Designing a small protein binder for DsbH

A tryptophan sits between two closely spaced cysteines in DsbH, a bacterial disulfide bond reductase. Around it lie a second tryptophan, several arginines and a loop with exposed backbone, and together they form the site for an 88-residue minibinder. Nothing here has been tested at the bench: the structures and every change in binding are a model's predictions.

The target sequence is MKKIVMMLFVVFGSLSMQAQNLNWHTDVKEAIAVSNKVKKPLLLFFTGSDWCGWCIRLQKEVLTTPEFAKWASENVVLVELDYPRRSNQSPEVKNQNNELQQAFGIQGFPTVYFASAESIGGRINFKGLGSTGYVAGGPAPWLQAANSILSHK

The starting binder is ERMVAVLLRLDSDAELEEFMDAFQAYPEERARRGEFDLGESNGQVLNPNGADDDGRSYLLRITVPERFADELRRFYRRFRRRFRRRNQ

Predicted structure:
Amino acid sequence: MKKIVMMLFVVFGSLSMQAQNLNWHTDVKEAIAVSNKVKKPLLLFFTGSDWCGWCIRLQKEVLTTPEFAKWASENVVLVELDYPRRSNQSPEVKNQNNELQQAFGIQGFPTVYFASAESIGGRINFKGLGSTGYVAGGPAPWLQAANSILSHK
Amino acid sequence: ERMVAVLLRLDSDAELEEFMDAFQAYPEERARRGEFDLGESNGQVLNPNGADDDGRSYLLRITVPERFADELRRFYRRFRRRFRRRNQ
């Protein structure tokens, strides 16, 4: 019983974590390299940042929360794939995002697609693990959906 | 348990925004009563027609457990009747 007290104080330093410091990649090739190095799947966030109401709600209610930040840092490599209507986007990013929309068959927004990727002979091959969209109720139910997808291998 | 997708049409930005507010509260009430897990459902705005549409008409895809599909359709019909009466 003498050693129990020391174990309770080890974790309290994480209370000051900066949830806003998540690294959202916009270059998918860069994200794939990170994903393979750290051995975590990609989270592909297909979004319309300036027109999609449920995308905006998902971001506000889930993706910018401390609970999501902690979960994401432990579980995934984050990629934002934006399709704006009222802002400029470099031709490289626009072409990348359109190609990925076609490759994953994206018909609706938001779509959060979980995937792994591998490079074989200089080609990138994706393995889709599953997807979800807007889920009400904040981070807990959304993360429950995400974890269910990731647990199915 | 079988999941189904329900397709719902909304005919303006205002109708879409009001529906998203109303629908968010509805599943939360059901979950609070233990009838529904929020993580079992998700929603998406489908790309309605590409670049030529000014965004005045929306098709929503809402995935829910099959046992809630008819209730969701009834909720949607009630919502649209009320919205149309207010906005003639």
């Amino acid at each position: 019983m003498k050693k129990i007290v020391m174990m309770l104080f080890v974790v309290f330093g994480s209370l000051s974590m900066q949830a806003q410091n998540l690294n959202w990649h916009t270059d998918v090739k860069e994200a794939i390299a990170v994903s393979n190095k750290v051995k975590k799947p990609l989270l592909l966030f297909f979004t319309g940042s300036d027109w999609c109401g449920w995308c905006i709600r998902l971001q506000k209610e889930v993706l910018t929360t401390p609970e999501f930040a902690k979960w994401a840092s432990e579980n995934v490599v984050l990629v934002e794939l934006d399709y704006p209507r009222r802002s400029n986007q470099s031709p490289e990013v626009k072409n990348q995002n359109n190609e990925l929309q076609q490759a994953f068959g994206i018909q609706g927004f938001p779509t959060v697609y979980f995937a792994s990727a591998e490079s074989i002979g200089g080609r990138i091959n994706f393995k889709g693990l599953g997807s979800t969209g807007y889920v009400a109720g904040g981070p807990a139910p959304w993360l429950q959906a995400a974890n269910s997808i990731l647990s199915h291998k | 348990e079988r999941m189904v997708a329900v397709l719902l049409r909304l005919d303006s930005d205002a109708e879409l925004e009001e529906f998203m507010d109303a629908f968010q509260a509805y599943p939360e009430e059901r979950a609070r009563r233990g009838e529904f897990d929020l993580g079992e459902s998700n929603g998406q705005v489908l790309n309605p027609n590409g670049a030529d549409d000014d965004g005045r008409s929306y098709l929503l895809r809402i995935t829910v457990p099959e046992r809630f599909a008819d209730e969701l359709r009834r909720f949607y019909r009630r919502f649209r009747r009320r919205f149309r009466r207010r906005n003639q």

That central tryptophan is the target's W54. The binder's first helix lies against it and the target's R57, while the binder's second strand runs along the target loop from Q107 to P110. Mutations always refer to the binder, and each design is made from, and compared with, the best design so far.

What does D37E+G43W do? The design is predicted to bind far worse. D37 is a loop residue that only grazes the target, while G43, in the second strand, makes a backbone hydrogen bond with the target's Y134. No reliable pose emerges for the variant. Tryptophan may be too bulky where glycine lay so close, though D37E could contribute.

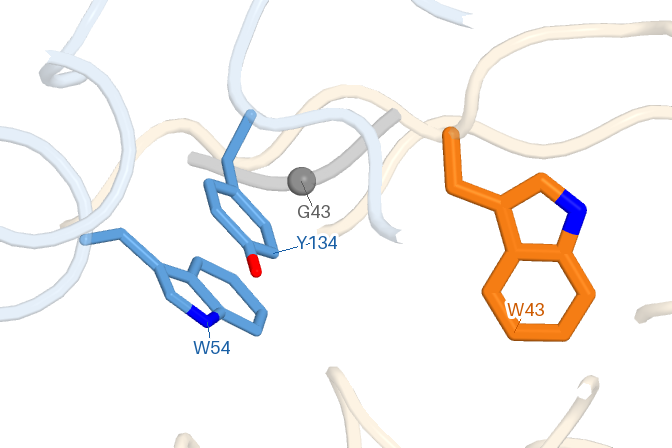
G43W overlaid on the earlier pose near target W54 and Y134, with the old side chain in gray, the new one in orange and target residues in blue. Dashes in these pictures mark polar contacts in a single prediction; some don't hold up in repeat predictions, and the text doesn't count them.

How does M20R+D21E fare in the first helix? Predicted affinity decreases sharply, and the binder's placement becomes uncertain. M20 had rested on the target's G53, W54 and R57, and D21 had formed a salt bridge with R57. An arginine at 20 would bring positive charge beside another arginine, which seems more disruptive than lengthening the acid at 21.

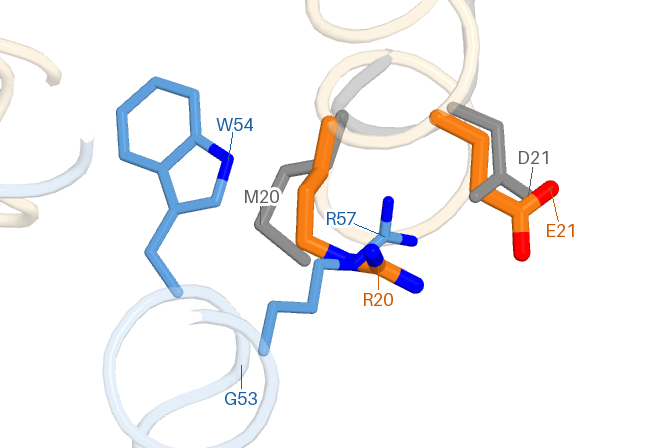
M20R+D21E overlaid on the earlier pose, with target G53, W54 and R57.

What about L16D+Q24E, in the same helix? This design comes out behind in the prediction. Position 16 has no lasting contact before or after. Q24 had hydrogen bonded to the target's R57, E61 and Y134, whereas E24 engages only R57, through packing and a salt bridge. Glutamine can both donate and accept hydrogen bonds, so it may suit these mixed partners better. Elsewhere, the binder's E28 and L38 lose their contacts, while its N47 and D53 gain some.

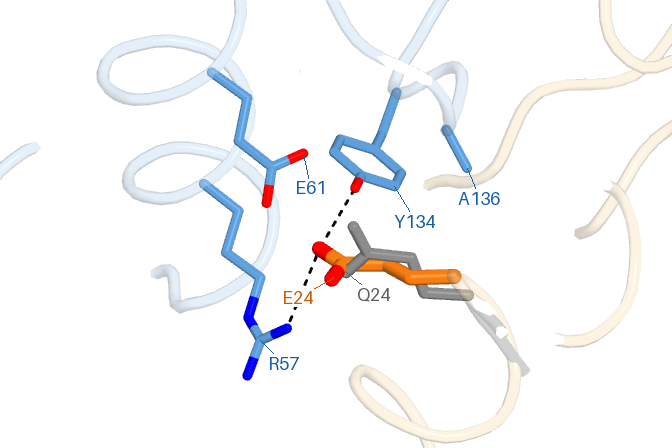
Q24E with target R57, E61, Y134 and A136.

What happens with Q24K+Q44L? Predicted binding is greatly reduced, with no dependable pose. Q44, in the second strand, had lain against the target's G108 and F109 and hydrogen bonded to T111 and the backbone of P110. Leucine's side chain cannot make such bonds, and lysine at 24 would put a positive charge near the target's R57. Either could be responsible.

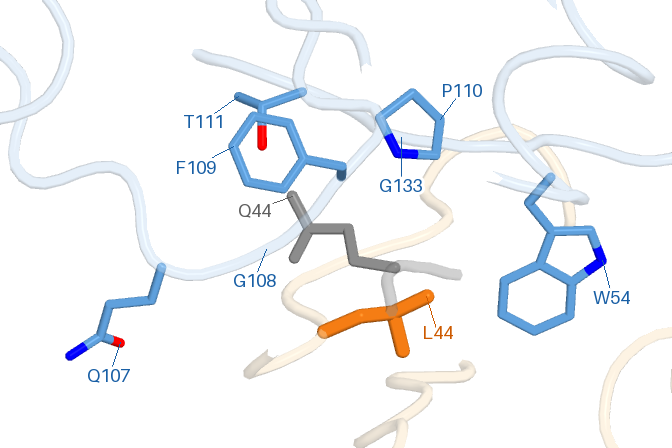
Q44L overlaid on the earlier pose, with target W54, Q107 through T111, and G133.

How does the first helix take A25R+Y26F? The pair is predicted to diminish binding severely, and the model cannot settle on a complex. Neither original residue has a steady contact with the target, so the contacts offer no explanation. An effect on the binder's own fold is possible.

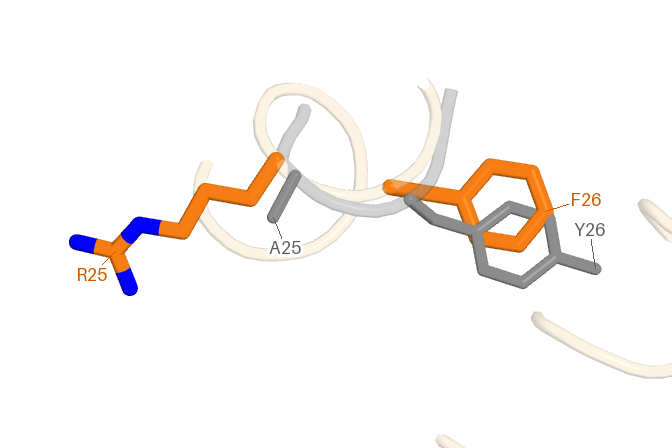
A25R+Y26F overlaid on the earlier pose, with no target residue near enough to draw.

What comes of S41P+G43P? It is predicted to bind better, and becomes the best design so far. Position 41, in a loop, only brushes the target with either residue. At 43, glycine's backbone hydrogen bond to the target's Y134 gives way to a proline ring nestled against W54 and Y134. The binder's F19 also reaches W54, and its V45 reaches W51, although Q24 lets go of the target's E61 and the binder's E28 and L38 lose their contacts.

Proline cannot donate a backbone hydrogen bond, but it stacks well on aromatic rings and stiffens the chain. That may be a good trade here, though the gain belongs to both mutations together.

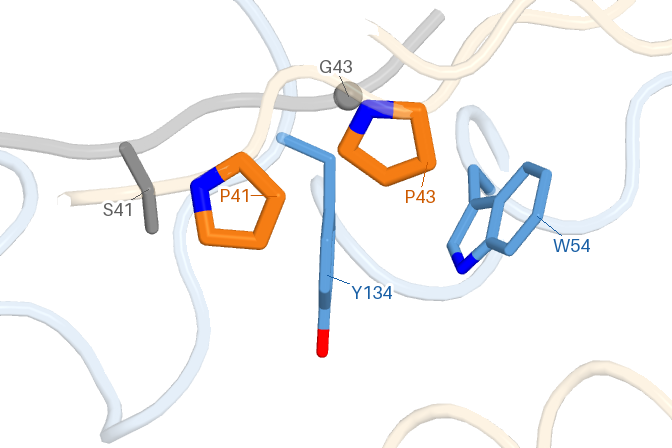
S41P+G43P with target W54 and Y134.

With the prolines in place, what does P43G+L46I do? Predicted affinity decreases steeply, leaving no convincing pose. Returning to glycine removes the ring that lay on the target's W54 and Y134, while L46, in the same strand, had made only glancing contacts. The result fits a useful role for P43, but the starting design held a pose with glycine, so the branched isoleucine or the retained P41 may matter too.

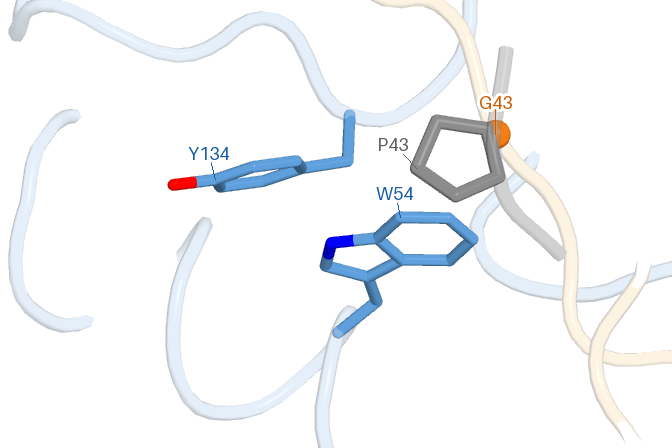
P43G with target W54 and Y134.

Where does L16F+M20Q land? It comes out far behind in the prediction. F16 leans on the target's W51, which leucine had hardly reached. Q20 keeps contact with W54 and hydrogen bonds to the backbone of W51 and G53. But the binder shifts, and its E17, D21 and Q24 all lose their bonds to the target's R57, with E17 turning to R86. The new contacts apparently do not make up for those lost.

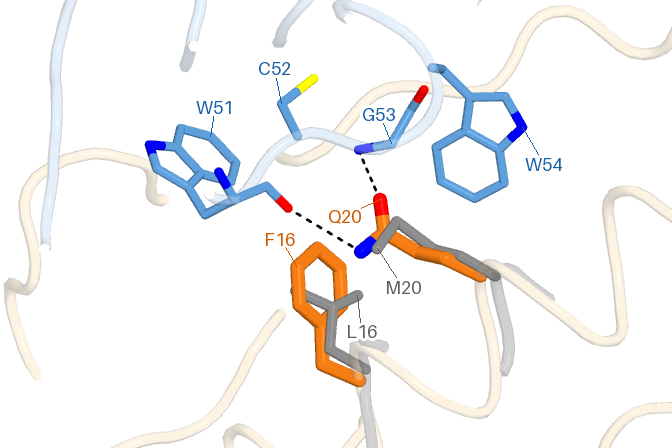
L16F+M20Q with target W51, C52, G53 and W54, the previous binder overlaid on the new pose.

What is the effect of E17K+L46V? The design is predicted to bind much worse, and its position on the target is unresolved. E17, in the first helix, had formed a salt bridge with the target's R57, which lysine would tend to repel. That charge reversal is the more obvious suspect, although L46V also introduces branching next to the strand's backbone.

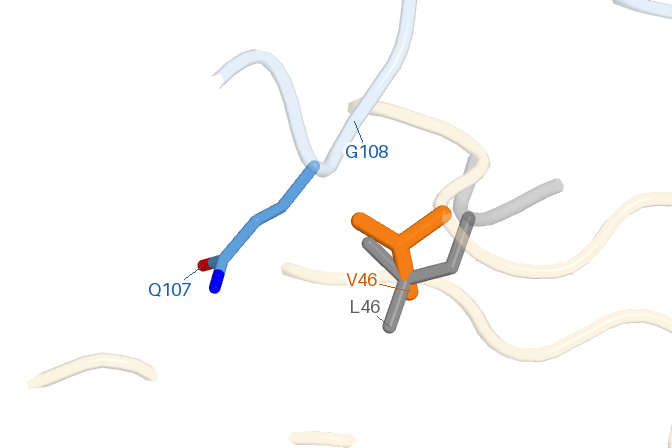
L46V overlaid on the earlier pose, with target Q107 and G108.

How about D13W+L46Y? Predicted binding is heavily reduced, again without a trustworthy pose. D13, early in the first helix, had paired with the target's R86, a salt bridge that tryptophan cannot form. Tyrosine also adds bulk at 46, and the two effects cannot be separated.

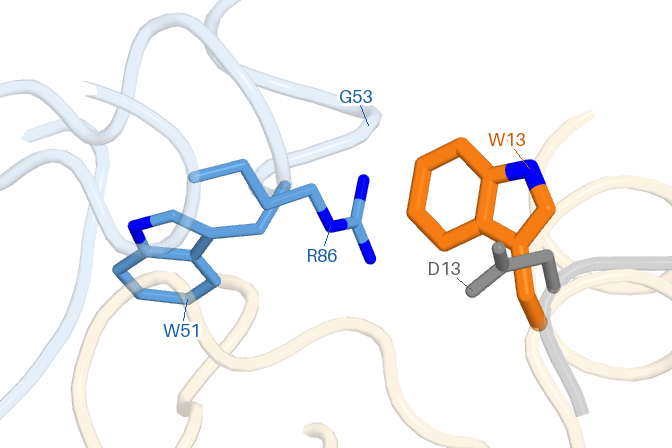
D13W overlaid on the earlier pose, with target W51, G53 and R86.

What does M20T+N47W bring? Predicted affinity decreases by a wide margin. T20 touches the same target residues as methionine. N47, in the loop after the second strand, had lain against the target's W51 and F109 and hydrogen bonded to R85, but W47 keeps only F109. The binder's E17 and Q24 also lose their bonds to the target's R57, and its V45 leaves C52. A shorter side chain at 20 or a larger one at 47 could be unsettling the fit.

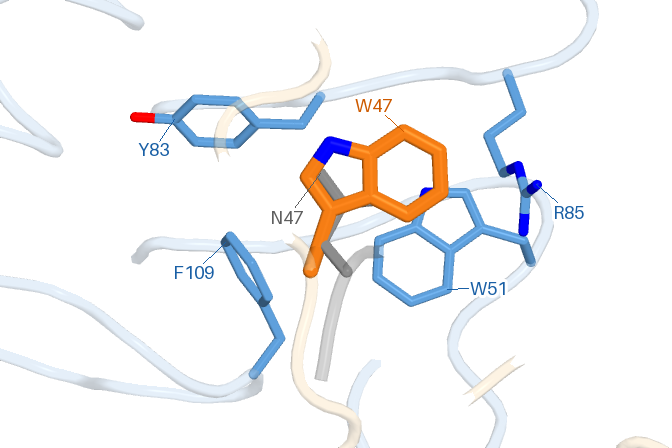
N47W with target W51, Y83, R85 and F109.

And D13W+N47Y? This pair is predicted to diminish binding greatly, and no clear complex forms in the model. It removes the acid that paired with the target's R86 and replaces the small amide that bonded to R85. Neighboring arginines may prefer compact polar partners to large rings, though neither mutation appears alone.

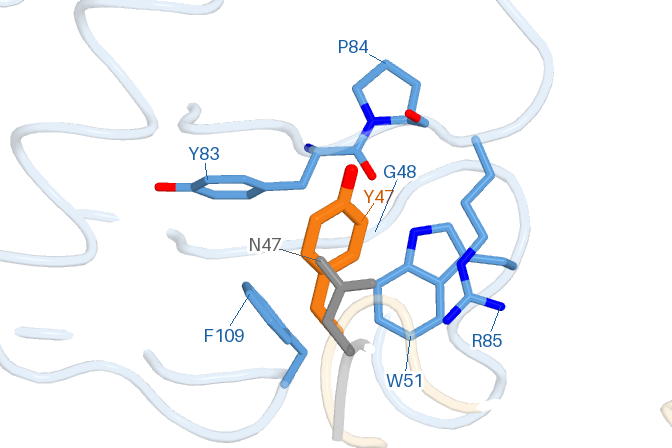
N47Y overlaid on the earlier pose, with target G48, W51, Y83, P84, R85 and F109.

How does E17Y+Q44E turn out? It falls far behind in the prediction, with no firm pose. Tyrosine gives up the salt bridge to the target's R57. Glutamate keeps the shape of Q44, which had hydrogen bonded to the target's T111 and the backbone of G108, but it lacks the amide's hydrogen bond donor. Backbone carbonyls would probably be poor neighbors for an acid.

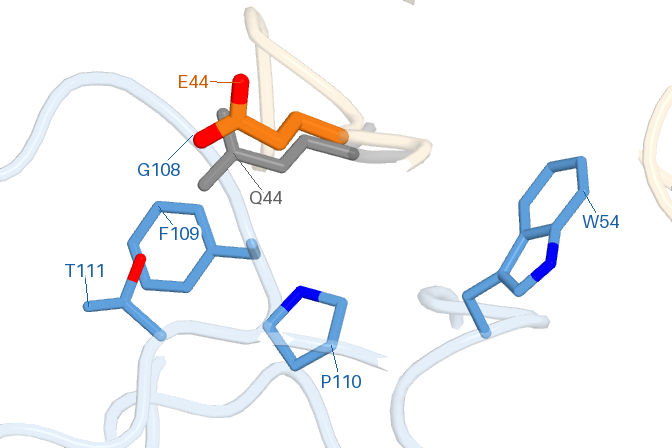
Q44E with target W54, G108, F109, P110 and T111.

What follows from L16D+R80K? The pair is predicted to boost binding, and is carried forward as the best design so far. D16 only skims the target's G53, and position 80, in the second helix, has no steady contact either way. Around the target's W54, the binder's Q24 gains contact while its F19, V45 and L60 lose it. These contacts do not explain the gain. L16D also appeared in the design with Q24E, which casts suspicion on Q24E for that loss, although the background differed.

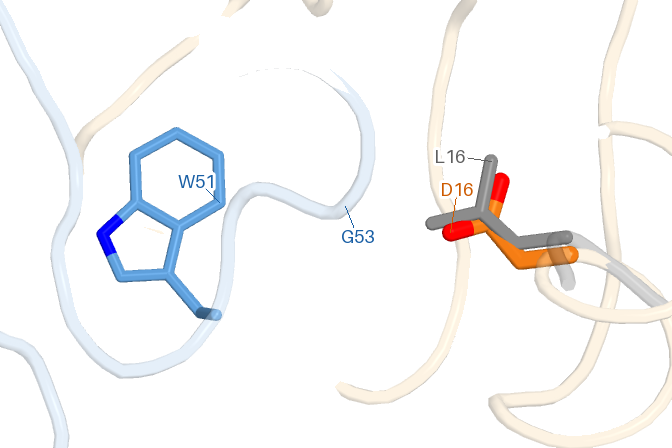
L16D with target W51 and G53.

From there, what does E17K+F23L do? Predicted binding is strongly reduced. K17 has no stable contact where glutamate had bridged to the target's R57. L23, in the same helix, still rests on the target's W54, as phenylalanine did. The binder's Q24 gains packing against R57, but its Y58 loses a hydrogen bond to the target's R86. The lost charge pair is a likely cause, and leucine may also cover W54 less well.

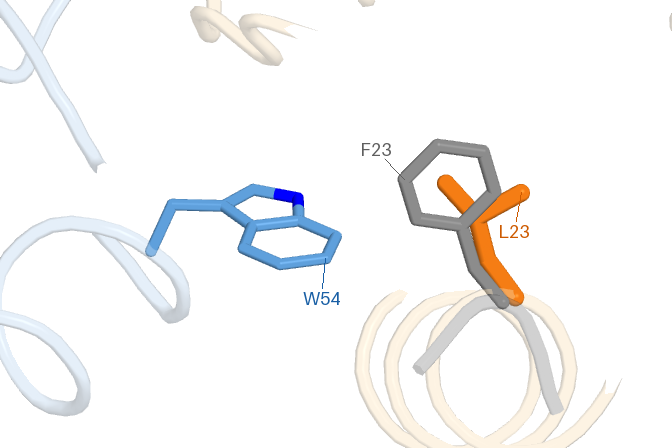
F23L with target W54.

What about E17A+R61Q? This design is predicted to bind far worse. A17 scarcely reaches the target's R57, and position 61, in the binder's third strand, loses its faint contact with the target's Q107 and G108. The binder's Q44 comes off the target's F109, and its Y58 loses the bond to R86. Alanine brings no repulsion, so simply lacking the acid at 17 may be costly, though R61Q could share the blame.

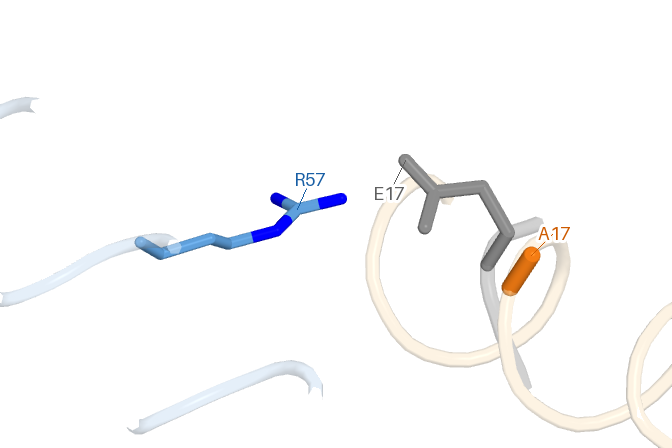
E17A with target R57.

How does P48L+Y76F fare? Predicted affinity decreases markedly, and the pose is uncertain. P48, in a loop, had only grazed the target's Q101, and Y76, in the second helix, had no lasting contact. The interface gives no clear reason, but proline's rigidity or tyrosine's hydroxyl may help hold the binder's shape.

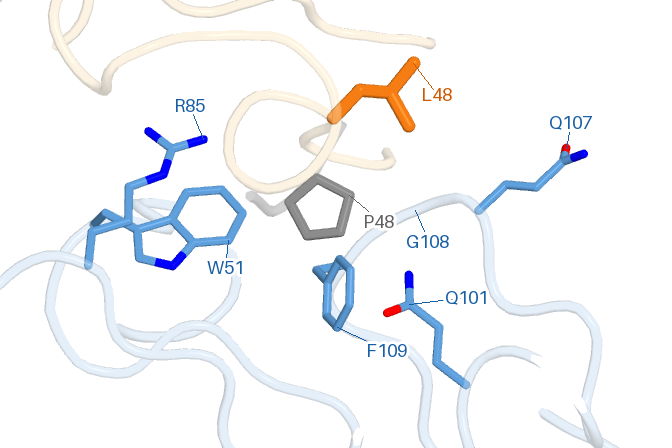
P48L overlaid on the earlier pose, with target W51, R85, Q101, Q107, G108 and F109.

What happens with Q44F+L60F? It comes out far behind in the prediction and cannot be placed reliably. Phenylalanine cannot reproduce the hydrogen bonds from Q44 to the target's T111 and the backbone of G108 and P110. L60, in the third strand, had only just touched the target's W54, and a larger side chain there might add crowding.

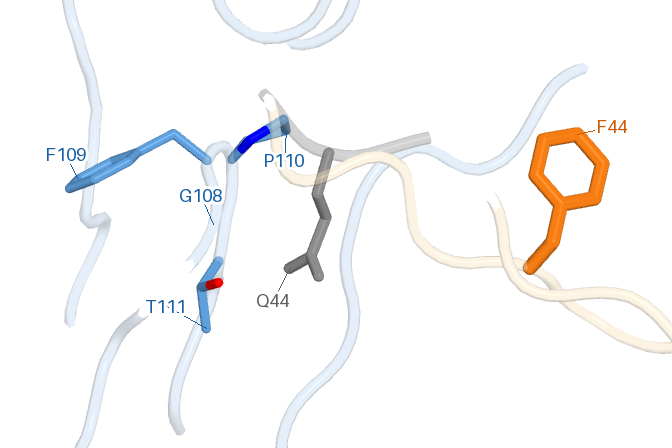
Q44F overlaid on the earlier pose, with target G108, F109, P110 and T111.

The best design overall carries L16D+S41P+G43P+R80K. It is predicted to bind far better than the starting binder, and its interface is modelled with confidence.

Its sequence is ERMVAVLLRLDSDAEDEEFMDAFQAYPEERARRGEFDLGEPNPQVLNPNGADDDGRSYLLRITVPERFADELRRFYRRFKRRFRRRNQ

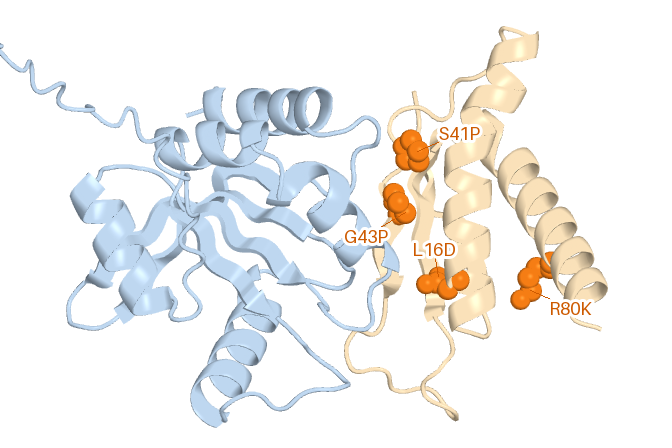
The final complex, with the target in pale blue, the binder in pale orange and side chains that differ from the start as orange spheres.

Because mutations always came in pairs, what this target wants from any one position is an inference. The predictions favor a first helix with acids facing the target's arginines: the binder's D13 for R86, and its E17 and D21 for R57. They favor a neutral amide at binder position 24, bonding to the target's R57 and Y134. Around the target's W54 they favor nonpolar cover from the binder's M20, F23 and P43, with the proline also resting on Y134.

Along the second strand, they favor glutamine at 44 for its hydrogen bonds to the target's G108, P110 and T111. Beside it, the binder's V45 pairs its backbone with the target's F109 and sits against W51 and C52, while the binder's Y58 links the target's W51 and R86. The predictions argue against positive charge facing the target's R57, against giving up the binder's acids at 13 and 17 or its amides at 24 and 44, and against adding large aromatic side chains at 43, 44, 46 or 47.